Scientist: A phenylalanine sits in a loop of this phage protein, beside the helices that make up the rest of the site for our nanobody.

The target is: MQLTIKNKDLNTLYRVLDKIKITNMRANRGRAKLLAKVVDKINEYAKDETDLIDMYAAKDKDDKFVIDEHKNIKLADPAKLDELNDLLNELADEEIVIKGGEYSKRFIDFLNFLEECEDEFTSSEIILIDNILEQFEESKKGE

The starting binder, numbered sequentially, is: QVQLQESGGGLVQPGGSLRLSCAASGTGRLIGLLGWYRQAPGKERELVASIYSNGSTDYAESVEGRFTISRDNVKNTLYLQMNSLKPEDTAMYYCRDNLRASWGQGTQVTVSS

Modelled complex:
């Protein structure tokens, strides 16, 4: 079992996983493993963001960001601001794969619970949940 | 631009503690150089603490050893733990993402003697 998620949706997925009320321990063990992998992906995404910014930011002799008179980070090349923003947006839209691997059965146990979940969600959370459940239904068709 | 929202301010006795939080709304993420600033009545806004993309931190001399800046990438939240508060710490506190050129609306901290 695997899920394809955009980087920009990882924090929403974390909030969904963190707030769901689960008393079924089989489903909870599935949530725990999925949550751990989501955290790993969030940290990987944050590192990639940091690496991009570090490539473009002007730095002083102490390796600290240089700040202009308007309290903004100064770029080493000011003409490259749009390039940096484009790369950050591309990174946000990048799709990553969360693989269950040896824990795929636990992912399935959680996803079966999620189909029946009665918790309240925001509109953005519901859209994400619907996407995940569509992927789950597609995985059932392929066995 | 990202809209930032501070919380956690309030009225506290000298020697007390408060923890401020800063969250982004919309699609923005808190990245790059993040900071807490404060503005007391009749004074200019001043830097209190910074946290860099590599995790290193800087503090104003007046708060060093008492305040701790941190961030949580999972929750996309910036924090300021303020201990041993003094009346001189009374101010409106703002978070800022210096890359996004964004300010929050502020949260009031009042330390009454």
């Amino acid at each position: 079992m695997q899920l394809t998620i955009k980087n920009k949706d990882l924090n929403t997925l974390y909030r969904v996983l963190d707030k769901i009320k689960i008393t079924n321990m089989r489903a909870n063990r599935g949530r725990a493993k999925l949550l751990a992998k989501v955290v790993d992906k969030i940290n990987e995404y944050a590192k990639d963001e940091t690496d991009l910014i570090d490539m473009y930011a002007a730095k002083d002799k102490d390796d600290k960001f240089v700040i202009d008179e308007h309290k903004n980070i100064k770029l080493a090349d000011p003409a490259k601001l749009d390039e940096l923003n484009d790369l950050l947006n591309e990174l946000a839209d990048e799709e990553i794969v969360i693989k269950g691997g040896e824990y795929s059965k636990r992912f399935i146990d959680f996803l079966n619970f999620l189909e029946e979940c009665e918790d309240e969600f925001t509109s953005s959370e519901i859209i994400l949940i619907d996407n995940i459940l569509e992927q789950f239904e597609e995985s059932k068709k392929g066995e | 631009q990202v809209q930032l929202q501070e919380s956690g301010g309030g009225l506290v006795q000298p020697g007390g503690s408060l923890r401020l939080s800063c969250a982004a709304s919309g699609t923005g993420r808190l990245i790059g150089l993040l900071g807490w600033y404060r503005q007391a009545p009749g004074k200019e806004r001043e830097l209190v603490a910074s946290i860099y993309s590599n995790g290193s931190t800087d503090y104003a001399e007046s708060v060093e050893g008492r305040f701790t800046i941190s961030r949580d990438n999972v929750k996309n939240t910036l924090y300021l733990q303020m201990n041993s508060l003094k009346p001189e710490d009374t101010a409106m506190y703002y978070c800022r993402d210096n890359l996004r050129a964004s300010w929050g609306q502020g949260t009031q901290v009042t330390v009454s003697s």

Colleague: Every structure and outcome here is computed, not measured. Each step is compared with the reference, the best design so far.

Scientist: The binder's Leu33, in CDR1, rests against that phenylalanine, the target's Phe65, along with Ile67 and Ile73. Should I expect Leu33Ile to boost binding?

Colleague: No, expect a decline. Isoleucine keeps all three partners, but the binder's Ser53 loses its hydrogen bond to the target's Asp54. Branching nearer the backbone may shift the fit.

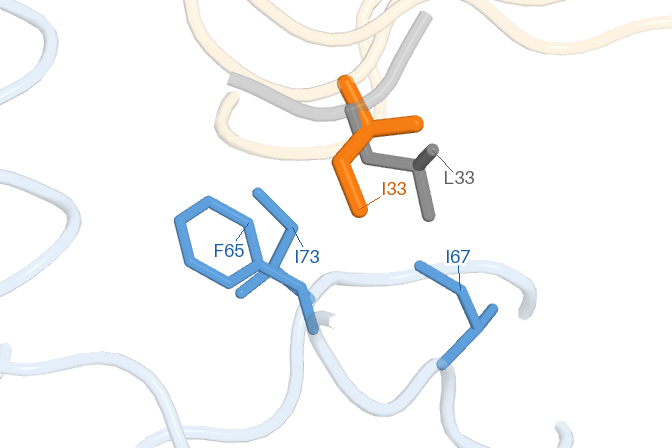
Leu33Ile beside Phe65, Ile67 and Ile73, with the old side chain gray, the new one orange and target residues blue. Here and below, any dashes link polar atoms that lie close in one sampled model; the text goes by what most predictions agree on, which may be fewer bonds.

Scientist: In CDR3, Leu99 touches the target's helical Ile53. Does Leu99Ile leave binding intact?

Colleague: No, it is predicted to impair binding. No reliable pose emerges, so the contacts offer no explanation.

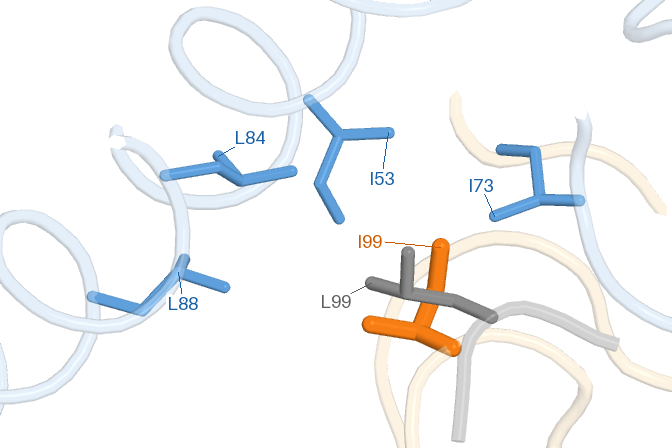
Leu99Ile with the target's Ile53, Ile73, Leu84 and Leu88.

Scientist: Tyr52, in CDR2, lies against the target's Lys64 and Phe65. True or false: Leu33Ile+Tyr52Phe strengthens binding.

Colleague: False; predicted binding gets weaker, and the pose is uncertain. Leu33Ile is already unfavorable alone, so we cannot blame the missing tyrosine hydroxyl.

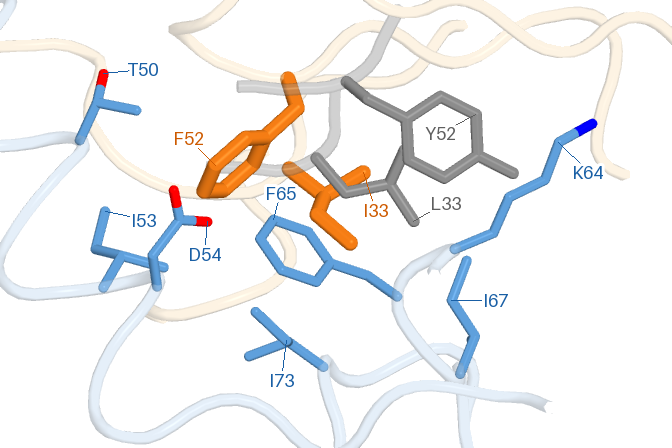
Leu33Ile+Tyr52Phe near the target's Lys64, Phe65, Ile67 and Ile73.

Scientist: CDR1's Gly28 has no steady partner, while Leu99 has only the target's Ile53. How does Gly28Phe+Leu99Phe compare with the reference?

Colleague: It probably outperforms it, and becomes the new reference. Phe99 reaches the target's Ile53, Leu84 and Leu88, while Phe28 finds no lasting contact and the binder's Ser53 loses its bond to Asp54. A larger ring covering a hydrophobic patch is a plausible reason, though neither mutation is tested alone.

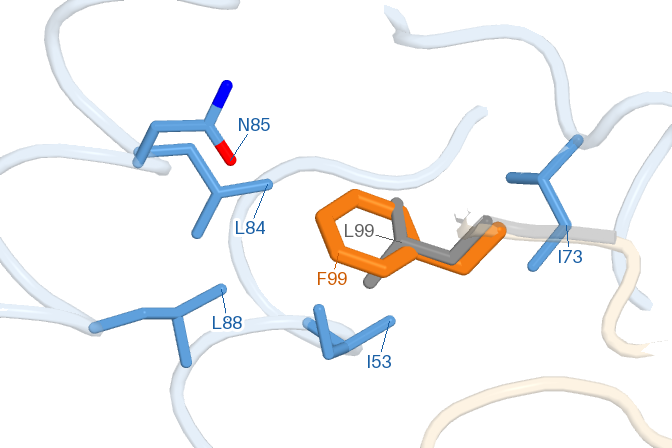
Leu99Phe with the target's Ile53, Ile73, Leu84 and Leu88.

Scientist: CDR3's Arg96 hydrogen-bonds to the target's Asn72 and the backbone of His70 and Lys71, and also leans on Lys71. Which binds more tightly, Arg96Pro or the reference?

Colleague: The reference, by a large predicted margin. The variant has no dependable pose. Proline cannot donate hydrogen bonds and constrains the backbone, and either could matter.

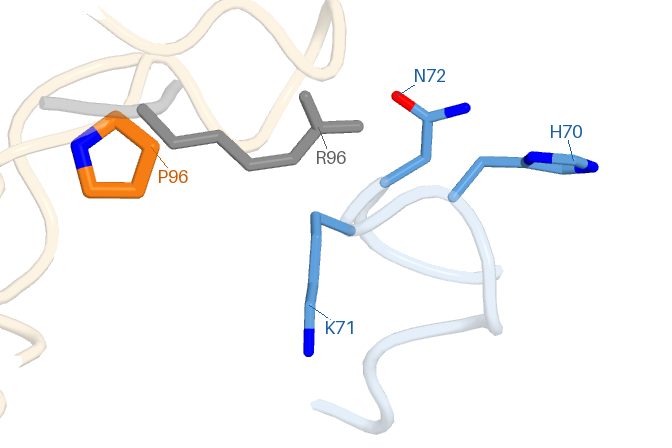
Arg96Pro beside the target's His70, Lys71 and Asn72.

Scientist: Glutamine can donate hydrogen bonds. Does Arg96Gln strengthen or weaken the complex?

Colleague: It weakens the modelled complex. Gln96 only grazes those three loop residues, suggesting that this position needs more reach, a positive charge, or both.

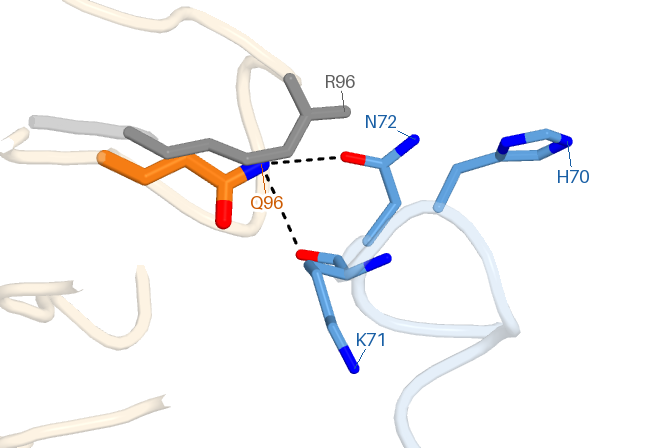
Arg96Gln beside the target's His70, Lys71 and Asn72.

Scientist: CDR1's Ile31 sits against the target's Glu49, Ile53 and Leu88. Should I expect a boost from Ile31Val?

Colleague: No, expect essentially no change, so Ile31 stays. The shorter valine loses Leu88, while the binder's framework Asn73 gains a hydrogen bond to the target's Asn43. These may offset each other.

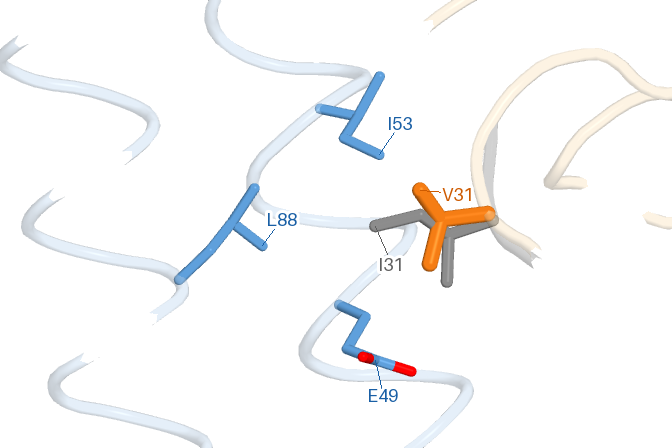
Ile31Val with the target's Glu49, Ile53 and Leu88.

Scientist: Tyr52 still meets the target's Lys64 and Phe65, and Arg96 the loop from His70 to Asn72. Does Tyr52His+Arg96Lys leave binding intact?

Colleague: Yes, and it is predicted to improve it, so both mutations enter the reference. His52 keeps only Phe65. Lys96 retains its contact with Lys71 and its bond to Asn72, perhaps because it is still long and positive. The binder's Ile31 also loses Leu88. These sparser contacts don't explain the gain, and neither mutation can be credited separately.

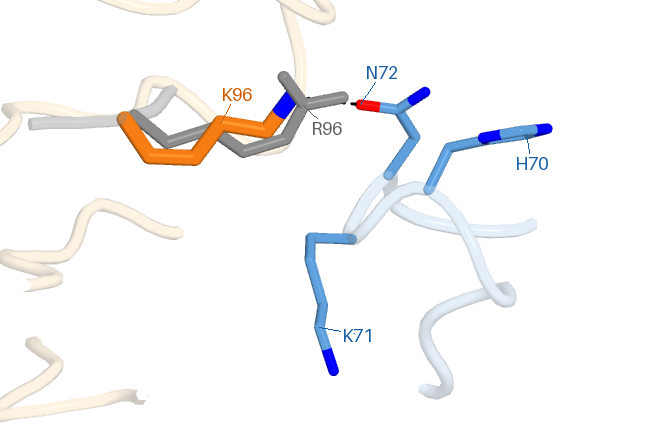
Arg96Lys beside the target's His70, Lys71 and Asn72.

Scientist: CDR2's Ser53 now touches just the target's Thr50, while Lys96 holds Lys71 and Asn72. True or false: Ser53Met+Lys96Gln strengthens binding.

Colleague: False; predicted binding gets much weaker. Met53 adds contact with Phe65, but the binder's Leu33 loses it, and Gln96 again hardly reaches its loop. Glutamine is a likely contributor, given its earlier result, and methionine may also crowd Leu33.

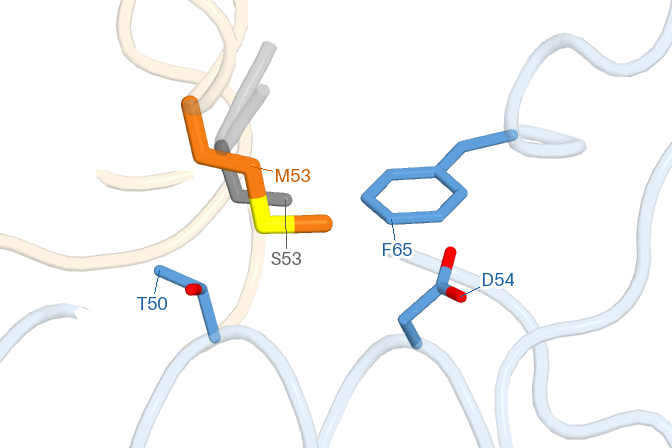
Ser53Met with the target's Thr50, Asp54 and Phe65.

Scientist: CDR3's Asn98 hydrogen-bonds to the target's Lys71 backbone and pairs backbone to backbone with Ile73. Phe99 covers Ile53, Leu84 and Leu88. How does Asn98His+Phe99Leu measure up?

Colleague: It probably underperforms the reference. His98 keeps the backbone pairing and touches Ile67, Lys71 and Ile73, but gives up the bond to Lys71. Leu99 reaches only Ile53. Either loss could be responsible.

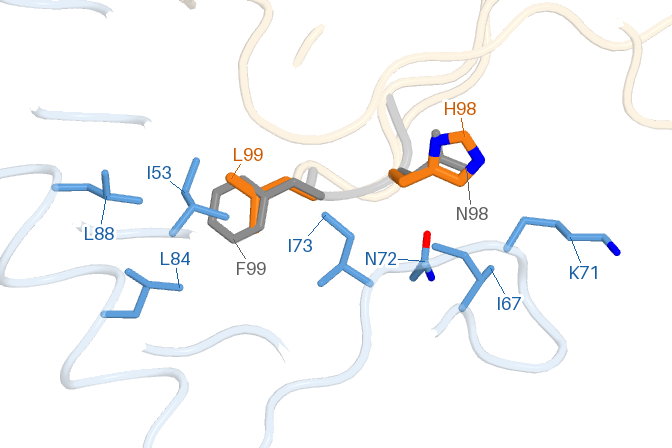
Asn98His+Phe99Leu with the target's Ile53, Lys71, Ile73, Leu84 and Leu88.

Scientist: Take Phe99 alone, on those same three helical residues. Which binds more tightly, Phe99Ile or the reference?

Colleague: The reference is predicted to, by far. Ile99 keeps Ile53 but trades Leu84 and Leu88 for the loop's Phe65 and Ile73, and the binder's Leu33 loses Ile73. Being hydrophobic seems insufficient here without the right size and shape.

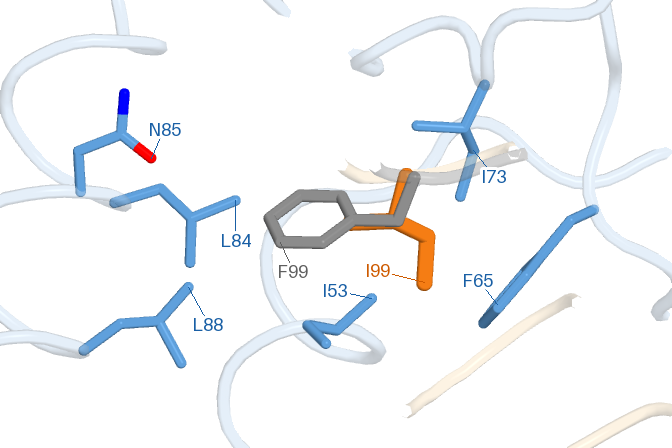
Phe99Ile with the target's Ile53, Phe65, Ile73, Leu84 and Leu88.

Scientist: CDR1's Arg29 lies along the target's Tyr45 and Glu49, forming a salt bridge with Glu49 and a hydrogen bond with Asn11. Ser53 touches Thr50. Does Arg29Lys+Ser53Tyr strengthen or weaken the complex?

Colleague: It greatly weakens it in the prediction. Lys29 stays against Tyr45 and Glu49 but loses both polar links. Tyr53 bonds to the target's Asn43 backbone and contacts Ala46, Lys47 and Thr50. Arginine's forked tip may be needed to bridge two partners, though tyrosine's bulk could also hurt.

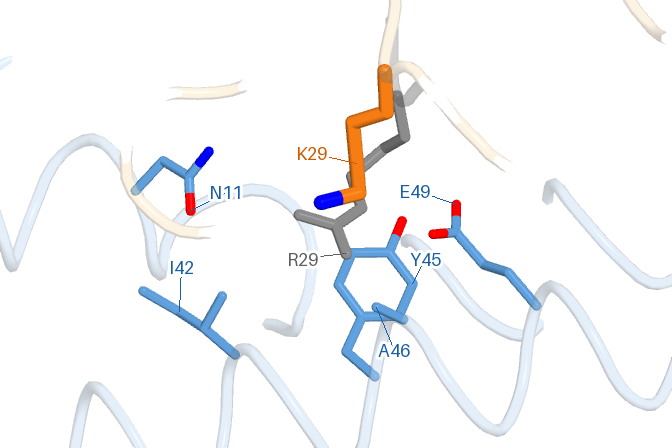
Arg29Lys with the target's Asn11, Tyr45 and Glu49.

Scientist: Arg29 links the target's Asn11 and Glu49, and Asn98 bonds to the backbone of Lys71 and Ile73. Should I expect Arg29Trp+Asn98Leu to boost binding?

Colleague: No, expect a steep decline. Trp29 contacts Asn11, Ile42 and Tyr45 without arginine's polar links. Leu98 touches Ile67 and keeps the Ile73 pairing, but loses the Lys71 bond. The binder's framework Tyr37 and Arg45 now bond to Lys71, and Ile31 moves from Ile53 to Ala46. Apparently these new contacts cannot replace what is lost.

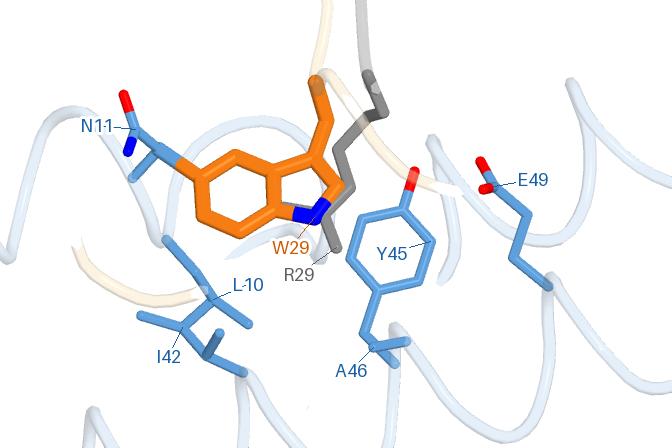
Arg29Trp with the target's Asn11, Ile42, Tyr45 and Glu49.

Scientist: Ser53 rests on the target's Thr50, and Phe99 on Ile53, Leu84 and Leu88. Does Ser53Tyr+Phe99Asn leave binding intact?

Colleague: No, it severely impairs predicted binding. Tyr53 makes the same contacts as before, while Asn99 touches Ile53 and Ile73 but neither leucine. A small polar amide probably suits this oily patch poorly, although tyrosine's share is unresolved.

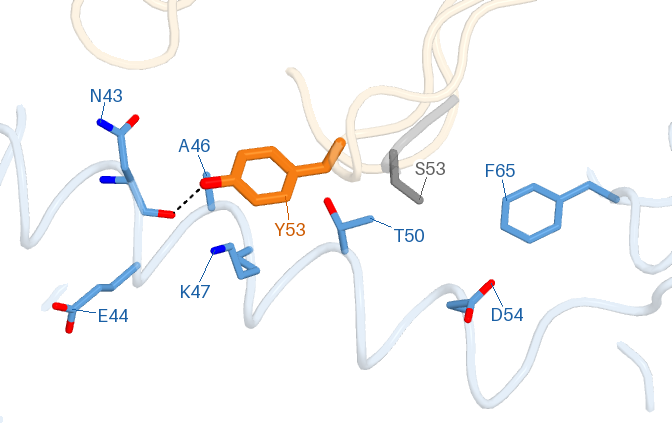
Ser53Tyr with the target's Asn43, Ala46, Lys47 and Thr50.

Scientist: Asn98 still has its two bonds to the target's backbone, at Lys71 and Ile73. True or false: Asn98Ser strengthens binding.

Colleague: True, predicted binding improves, and this becomes the reference. Ser98 preserves both bonds and nestles against Asn72, while the binder's Ile31 regains Leu88. A smaller polar side chain may let the loops settle together more closely.

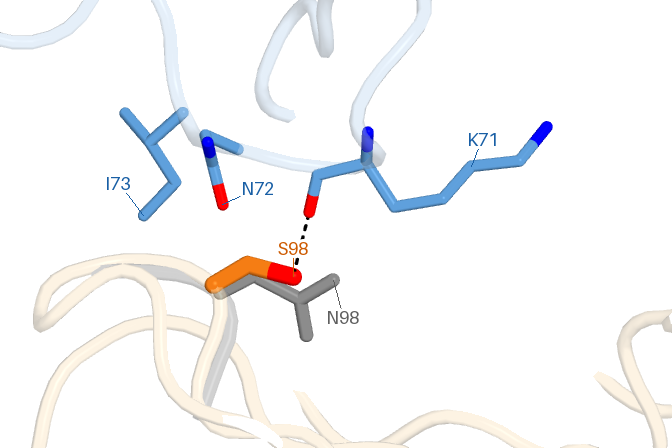
Asn98Ser beside the target's Lys71, Asn72 and Ile73.

Scientist: With Arg29 bridging the target's Asn11 and Glu49, and Ser53 on Thr50, how does Arg29Lys+Ser53Arg compare with the reference?

Colleague: It probably underperforms it by a wide margin. Lys29 keeps the Glu49 salt bridge this time but loses Asn11. Arg53 touches Thr50 and Phe65 and forms a salt bridge with Asp54. Charge pairing alone seems insufficient; the missing Asn11 bond or the added bulk may be the cost.

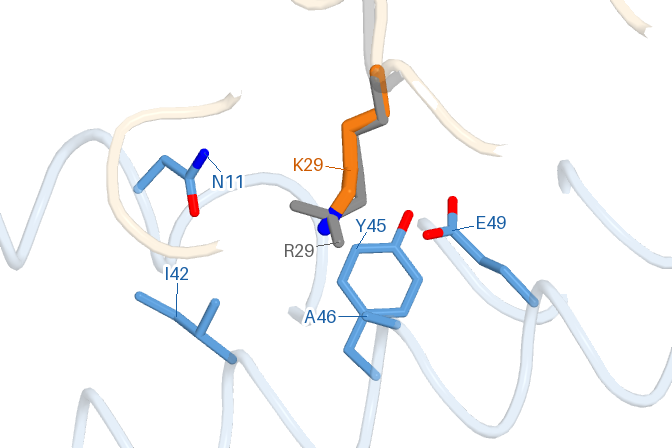
Arg29Lys with the target's Asn11, Tyr45 and Glu49.

Scientist: Which design is best overall?

Colleague: The one carrying Gly28Phe+Tyr52His+Arg96Lys+Asn98Ser+Leu99Phe. It is predicted to bind far better than the start, with a confidently modelled interface.

Its sequence is: QVQLQESGGGLVQPGGSLRLSCAASGTFRLIGLLGWYRQAPGKERELVASIHSNGSTDYAESVEGRFTISRDNVKNTLYLQMNSLKPEDTAMYYCKDSFRASWGQGTQVTVSS

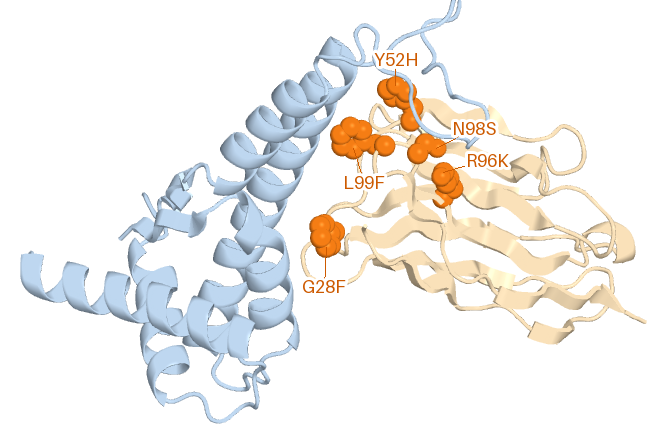
The final complex, with the target pale blue, the binder pale orange and side chains that differ from the start as orange spheres.

Scientist: So what does this target want from a binder?

Colleague: The predictions favor three features in CDR3: phenylalanine at 99 over the target's Ile53, Ile73, Leu84 and Leu88; a small polar serine at 98 bonding to the loop backbone; and a long, positive side chain at 96 reaching His70 to Asn72.

In CDR1, they favor arginine at 29 between the target's Asn11 and Glu49, leucine at 33 against Phe65, and isoleucine or valine at 31. The binder's His52 also meets Phe65. Its Asp58 pairs with the target's Lys64, and its Asn73 and Val74 bond to Asn11, though these three are never varied.

They disfavor isoleucine at 33 or 99, and proline or glutamine at 96. Replacing Arg29, enlarging position 53 or 98, and putting asparagine at 99 also look unfavorable, but that evidence comes only from paired mutations.